A nanobody against ribosomal protein bL21

The starting design was a 115-residue nanobody modelled against large ribosomal subunit protein bL21 from the FCB group of bacteria, possibly a single domain of it.

Target: MYAIVEIAGQQFKVEKDQNLFVHRLNAHNEGESLSFDKVLLVDNGGNVKVGTPTVEGAKVTATVLEHLKGDKVIVFKKKRRKGYQKQNGHRQQFTKIKIDGITA

Starting nanobody: QVQLQESGGGLVQAGGSLRLSCAVSGIDGSIELEYWYRQAPGKQRELVAIIFASGLPIYADSAKGRFTISRDNTKNTVYLQMDNLKPEDTAVYYCNALIGVIVYWGQGTQVTVSS

The predicted pose of the binder on its target:
């Protein structure tokens, strides 16, 4: 059984007990239980429910595991006719969540 | 890395047809399913059609009988054939692809149906 759910503006395939990295959920603390209602599709062993735009009554429950920053992004910048490098450090912010279950 | 490119939108008169294409590149894996959304100005986005890797299609009620989703696996391209177009079909159409656990989307293609 899996669902397609929208979390923090991005859509994911989710299954029970899966760990998932999503865009930082700033309003929620580590250990907090969450419920996501923007469920677009639920597939239960070939029995597919499709949302219009969401599947009514469907939820995905999850637990916030940790907030973290991703890998550094190094940006190289070249001026035309002269070469030099400029490094800008940037880390994307993520939240790791565990999918506790899918209610459909 | 993964990129979706929609094409085939444009201006068409009511009763006409368009074929949208969505080419997927940069894949490290297989596409499990693909789908089309559309969004008209000031309206909520609406699911139009889904196609699974098996080739099984699912259509929203607004699309049944008029639209056909299909896939060419050799080109990693999904098509949406839209027939008997109506002014209410005017929207930006977005292609979406599930690859691994992430759904990727494109920039959208404008479809405008004049009366």
């Amino acid at each position: 059984m899996y669902a397609i759910v929208e979390i923090a503006g991005q859509q994911f395939k989710v299954e029970k007990d899966q760990n998932l990295f999503v865009h930082r959920l700033n309003a929620h603390n580590e250990g907090e239980s969450l419920s996501f209602d923007k469920v677009l599709l639920v597939d239960n062993g070939g029995n597919v429910k499709v949302g219009t735009p969401t599947v009514e009554g469907a939820k995905v429950t999850a637990t916030v595991l940790e907030h973290l920053k991703g890998d550094k992004v190094i940006v190289f910048k070249k001026k035309r006719r002269k070469g030099y490098q400029k490094q800008n450090g940037h880390r994307q912010q993520f939240t790791k969540i565990k999918i506790d279950g899918i209610t459909a | 890395q993964v990129q979706l490119q929609e094409s085939g939108g444009g201006l068409v008169q009511a009763g006409g047809s368009l074929r949208l294409s969505c080419a997927v590149s940069g894949i490290d894996g297989s596409i499990e399913l693909e789908y089309w959304y559309r969004q008209a100005p000031g309206k909520q986005r609406e699911l139009v059609a889904i196609i699974f890797a098996s080739g099984l299609p699912i259509y929203a009620d607004s699309a049944k009988g008029r639209f056909t989703i299909s896939r060419d696996n050799t080109k990693n391209t999904v098509y949406l054939q839209m027939d008997n177009l109506k002014p209410e079909d005017t929207a930006v159409y977005y292609c979406n692809a599930l690859i691994g656990v992430i759904v990727y989307w494109g920039q959208g293609t404008q479809v405008t149906v004049s009366s």

Numbering runs sequentially along each chain, without an antibody scheme. CDR3 lay along a target strand, with Val101 and Val103 making backbone hydrogen bonds to target Lys13 and Gln11. In CDR1, Glu32 formed a salt bridge with target Lys13 and Leu33 rested on target Ile4. CDR2 and framework Leu47 covered a hydrophobic patch at target Val48 and Val50, while framework Tyr37, Arg45 and Trp105 met target Leu40, Glu6 and Gln10, respectively.

All structures were computed, and every outcome comes from comparing predicted interfaces, with nothing measured. Each mutant was built on and judged against the best design so far, called the reference.

1. L56K replaced a CDR2 leucine that had no steady contact with the target. The modelled interaction got stronger, and the mutant became the reference. Lys56 only grazed target Gly46, so contacts explain little, though a charged side chain may suit this exposed edge better than leucine.

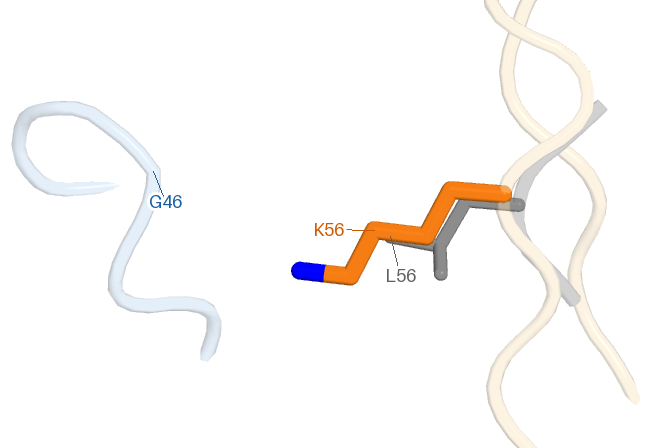
L56K beside target Gly46, with the old side chain gray, the new one orange and target residues blue. Only one of the repeated predictions is pictured each time, with dashes for its possible hydrogen bonds; the text goes by what most predictions agree on, which may be fewer bonds.

2. G100E added an acidic side chain in CDR3, where glycine had brushed target Lys13. It was predicted to be deleterious and was dropped. Glu100 formed no salt bridge with that lysine, and the binder's Ile58 lost target Val50. The loop may need glycine's backbone freedom.

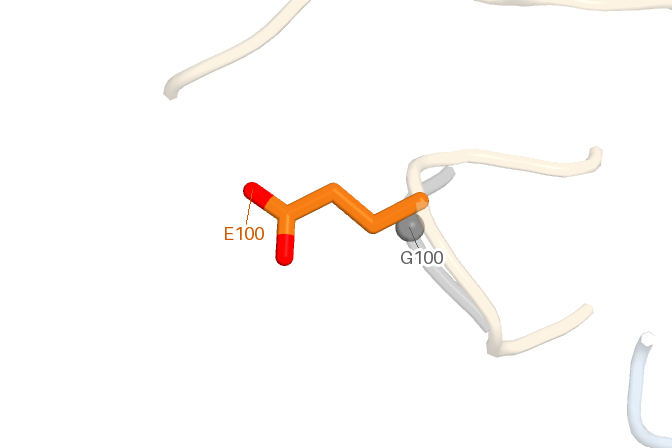
G100E, with no target residue near enough to draw.

3. L33E and I50R put charges in place of CDR1 Leu33, which touched target Ile4, and CDR2 Ile50, which touched target Val50. The pair came out far behind in the prediction, and the complex could not be placed reliably. Charges against hydrophobic surfaces are a plausible cause, but neither mutation was tested alone.

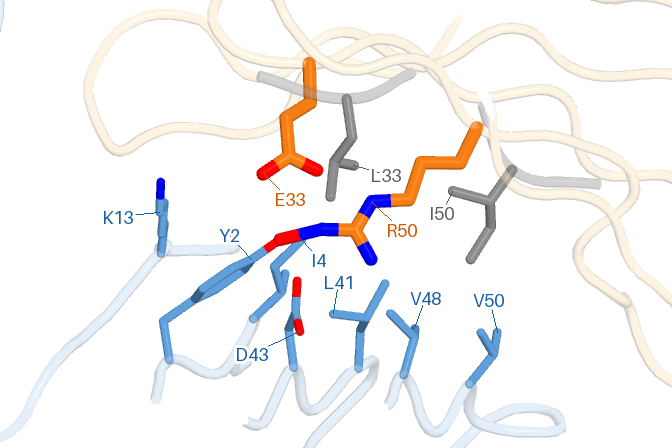
L33E and I50R with target Tyr2, Ile4, Lys13, Leu41, Asp43, Val48 and Val50.

4. F52I exchanged the CDR2 ring lying against target Val48 for a branched aliphatic side chain. The predicted loss was large, leaving no trustworthy binding arrangement. Hydrophobicity alone seemed insufficient here, perhaps because isoleucine lacks the reach and flat face of a ring.

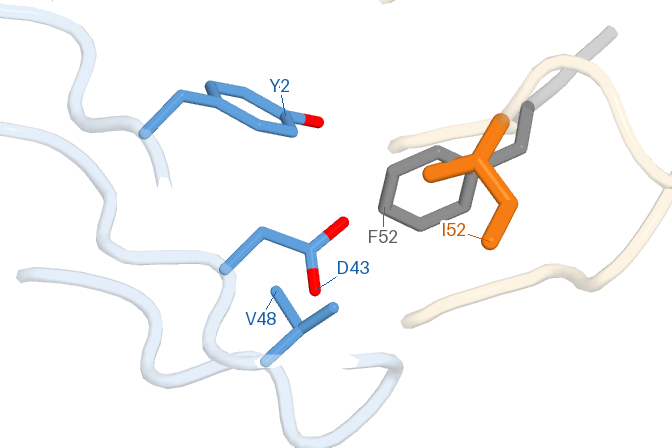
F52I with target Tyr2, Asp43 and Val48.

5. F52E and I58K changed two CDR2 residues that both contacted target Val48, with Ile58 also reaching target Val50. Together they were predicted to impair binding severely, and the docking became uncertain. Two charges probably suited the valine patch poorly, although their shares cannot be separated.

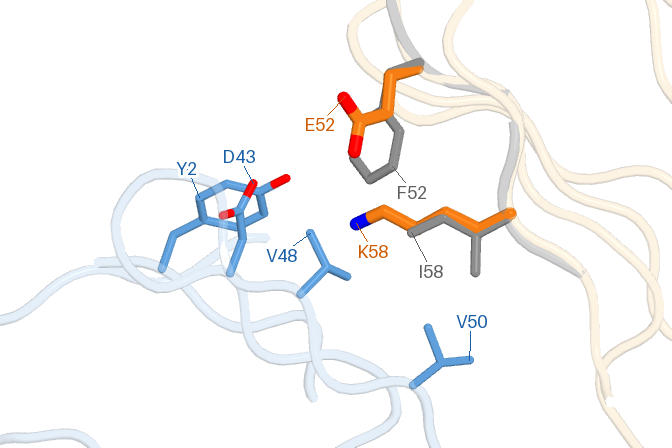
F52E and I58K, superposed on the reference pose, with target Tyr2, Asp43, Val48 and Val50.

6. I50E made the CDR2 contact with target Val50 acidic, while I102V shortened the CDR3 residue resting on target Phe12. The modelled interaction got much weaker, with no dependable pose. A carboxylate against valine could be responsible, as could reduced cover of the phenylalanine.

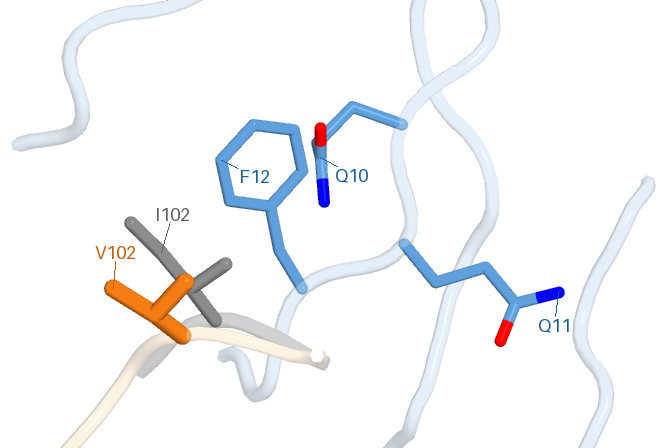
I102V, superposed on the reference pose, with target Gln10, Gln11 and Phe12.

7. P57I replaced a CDR2 proline with no steady target contact, and I102L reshaped the CDR3 side chain on target Phe12. The result was a predicted gain, and both were carried forward. Leu102 now reached target Gln10 as well as Phe12. Ile57 made no lasting contact, but neighbouring Lys56 gained a hydrogen bond to the backbone of target Gly46. Better packing, a relaxed CDR2 or both may have contributed.

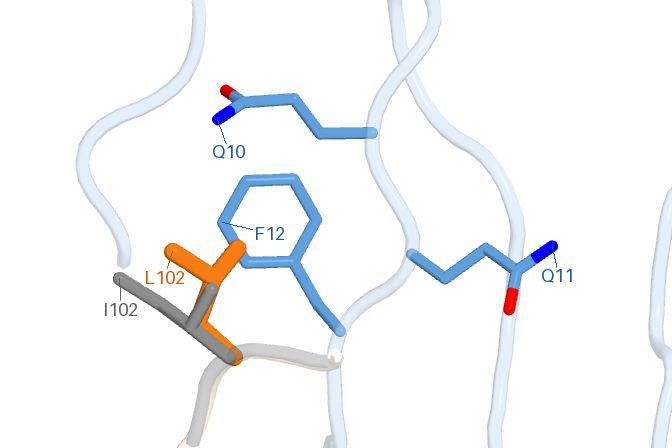
I102L with target Gln10, Gln11 and Phe12.

8. Y35R substituted the CDR1 tyrosine that hydrogen-bonded to target Gln11. It was predicted to be strongly deleterious. Arg35 kept that bond, but framework Gln44 lost a contact with target Pro53. The likely difficulty was a positive charge close to hydrophobic target Ile4 and Leu40.

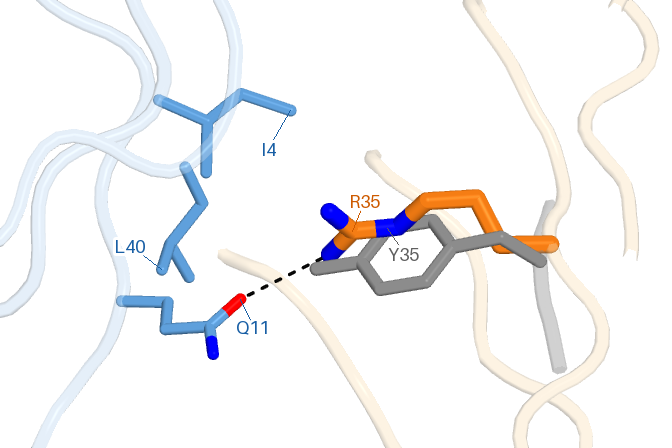
Y35R with target Ile4, Gln11 and Leu40.

9. V103L enlarged the CDR3 valine that lay against target Gln11 and paired with its backbone. This mutant came out behind in the prediction. Leu103 preserved both interactions, but the binder's Leu33 lost target Ile4 and Tyr35 lost its bond to target Gln11. The extra bulk probably displaced CDR1.

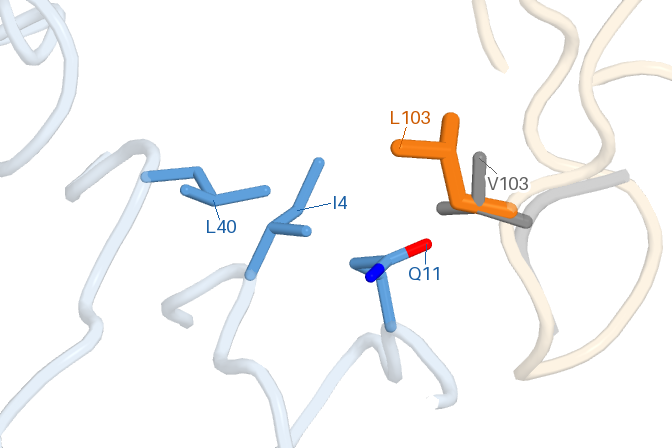
V103L with target Ile4, Gln11 and Leu40.

10. L98V and L102N altered two CDR3 leucines, the first touching target Lys13 and the second target Gln10 and Phe12. A large predicted loss followed. Val98 still met the lysine, whereas Asn102 held no steady contact. Elsewhere the binder's Ile50 and Ile58 left target Val50, and Leu33 moved from target Ile4 to Tyr2. Losing the hydrophobic contact at 102 is a reasonable suspect, though it was not isolated.

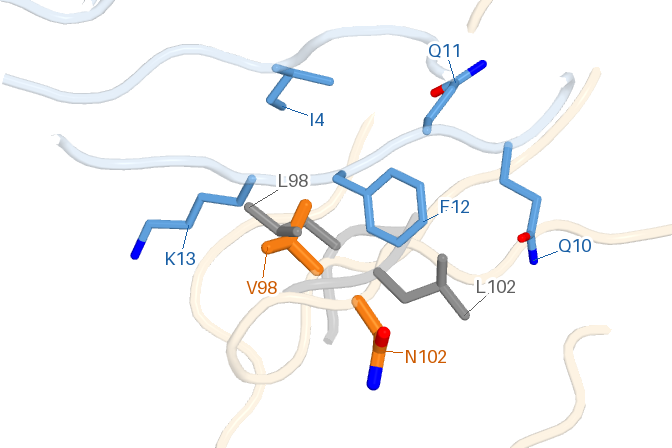
L98V and L102N with target Ile4, Gln10, Gln11, Phe12 and Lys13.

11. F52W enlarged the CDR2 ring on target Val48. It was predicted to improve binding and was kept. Trp52 retained Val48, extended to target Leu41 and hydrogen-bonded to target Tyr2. The indole apparently supplied both a broader hydrophobic face and a well-placed NH donor.

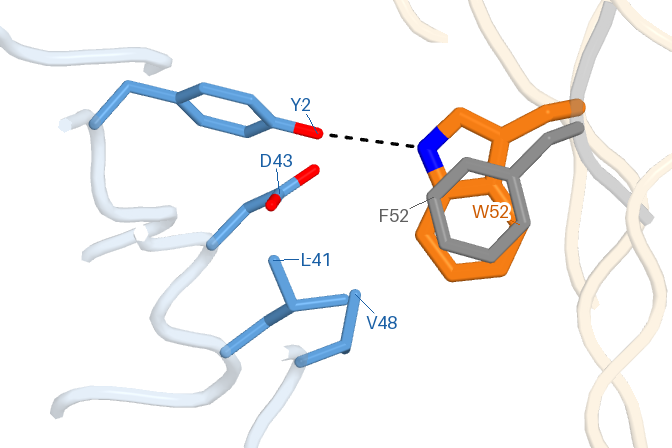
F52W with target Tyr2, Leu41, Asp43 and Val48.

12. W52L put leucine in place of the tryptophan contacting target Tyr2, Leu41 and Val48. The modelled interaction weakened sharply. Leu52 only skimmed target Tyr2, Asp43 and Val48, and a new contact between the binder's Leu33 and target Tyr2 did not compensate. Like isoleucine, it was probably too small.

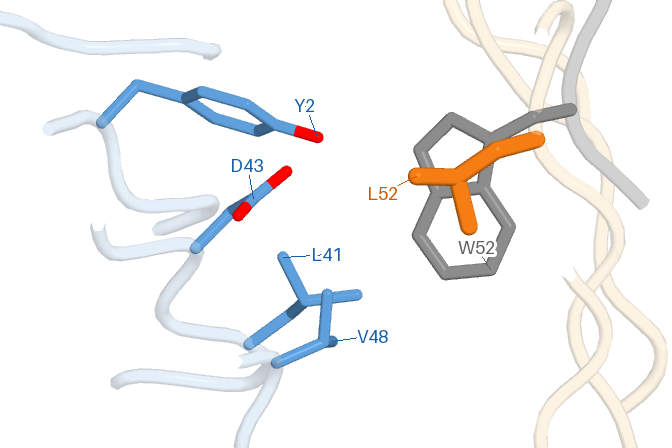
W52L with target Tyr2, Leu41, Asp43 and Val48.

13. S54D introduced a negative charge at a CDR2 serine with no steady target contact. The mutation was predicted to be neutral and was not kept. Asp54 found no partner either, consistent with a position outside the interface. Framework Trp105 lost target Gln10 at no evident cost.

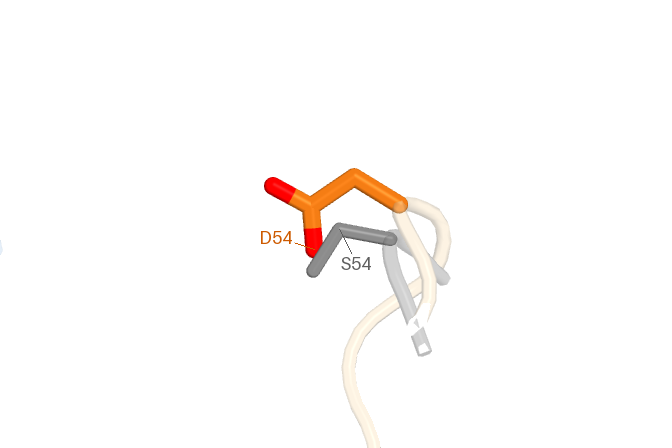
S54D, with no target residue close enough to be shown.

14. W52Y offered a smaller polar ring for the CDR2 contacts with target Tyr2, Leu41 and Val48. It was predicted to impair binding, though less than leucine had. Tyr52 touched those residues and target Asp43 only lightly, without the hydrogen bond, and the binder's Ile50 and Ile58 lost target Val50. A single ring seemed to replace the indole only in part.

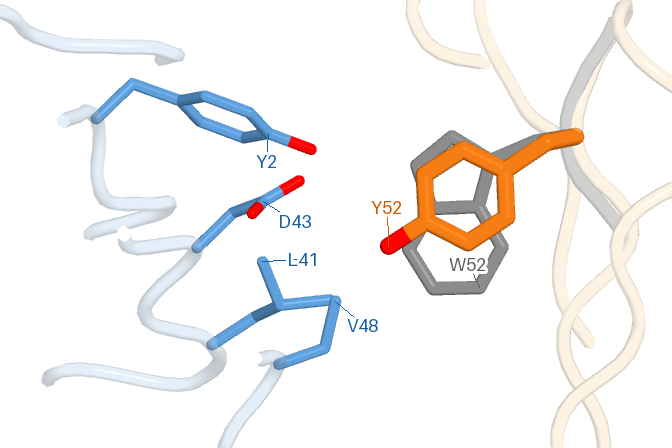
W52Y with target Tyr2, Leu41, Asp43 and Val48.

15. W52M placed a long, flexible side chain where tryptophan had spanned target Tyr2, Leu41 and Val48. The mutant fell far behind in the prediction. Met52 kept only Val48, suggesting that length could not substitute for a broad aromatic surface.

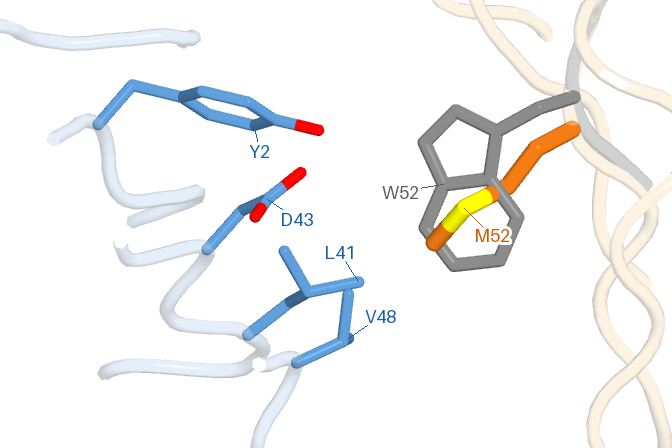
W52M with target Tyr2, Leu41, Asp43 and Val48.

16. V103A trimmed the CDR3 valine paired with target Gln11. The outcome was a predicted loss. Ala103 kept the backbone bond and the contact with Gln11, while framework Trp105 lost target Gln10. With leucine also behind, valine's intermediate size and β-branched preference for strands probably suited this position.

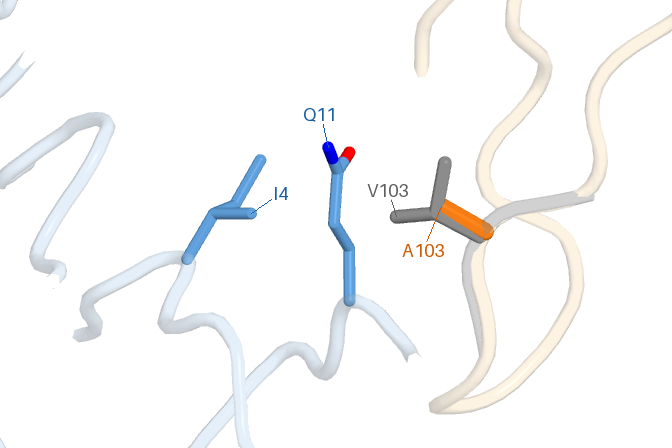
V103A with target Ile4 and Gln11.

17. Y35M removed the CDR1 hydroxyl that bonded to target Gln11. It was predicted to be beneficial and joined the reference. Met35 only brushed target Ile4, but framework Trp105 moved from target Gln10 to lie against Gln11 and hydrogen-bond to it. The binder's Arg45 lost its salt bridge to target Glu6, and Ile58 lost target Val50. A slimmer, uncharged side chain may have let Trp105 settle more favorably.

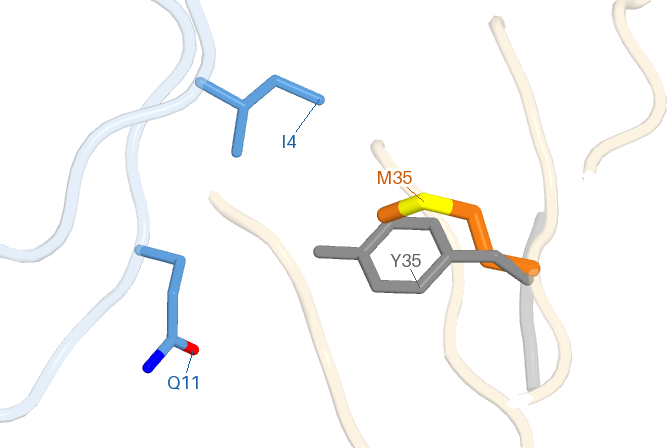
Y35M with target Ile4 and Gln11.

18. K56R exchanged the CDR2 lysine bonded to the backbone of target Gly46 for arginine. The modelled interaction was essentially unchanged, so lysine stayed. Arg56 made the same bond, suggesting that either long, basic donor would serve.

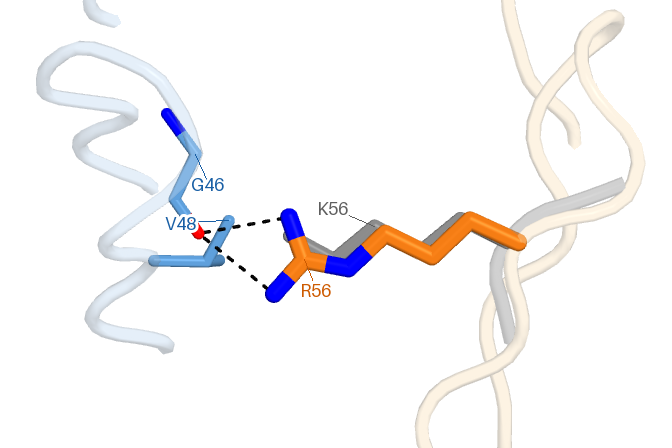
K56R with target Gly46 and Val48.

The best design overall was mutant 17, carrying Y35M, F52W, L56K, P57I and I102L. It came out far ahead of the start in the prediction, with a confidently modelled interface.

Final nanobody: QVQLQESGGGLVQAGGSLRLSCAVSGIDGSIELEMWYRQAPGKQRELVAIIWASGKIIYADSAKGRFTISRDNTKNTVYLQMDNLKPEDTAVYYCNALIGVLVYWGQGTQVTVSS

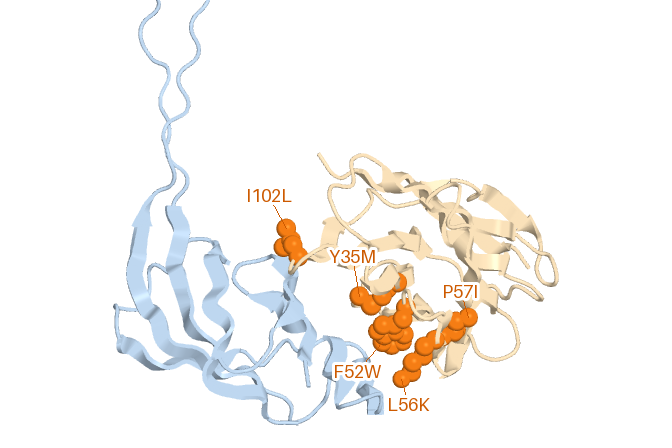
The final complex, with the target pale blue, the binder pale orange and side chains that differ from the start as orange spheres.

The predictions favored a binder that held two regions of this target. Along the target strand from Gln10 to Lys13, they favored backbone pairing through binder Val101 and Val103, with valine ahead of both a larger and a smaller residue at 103. The best design also placed Leu102 on target Gln10 and Phe12, Trp105 on target Gln11, and Glu32 and Leu98 on target Lys13. Near target Ile4 it kept Leu33, and methionine was preferred at binder position 35 over either hydrogen-bonding residue tried.

At the target's hydrophobic patch, the clearest preference was for tryptophan at binder position 52, covering target Leu41 and Val48 and bonding to Tyr2. Binder Leu47 and Ile58 added nonpolar cover of target Val50 and Val48, and lysine or arginine at 56 reached the backbone of target Gly46. The predictions argued against smaller side chains at 52, particularly non-aromatic ones, and against arginine at 35 or glutamate at 100. They also disfavored charges at 33, 50 and 58 and asparagine at 102, although that evidence came only from double mutants.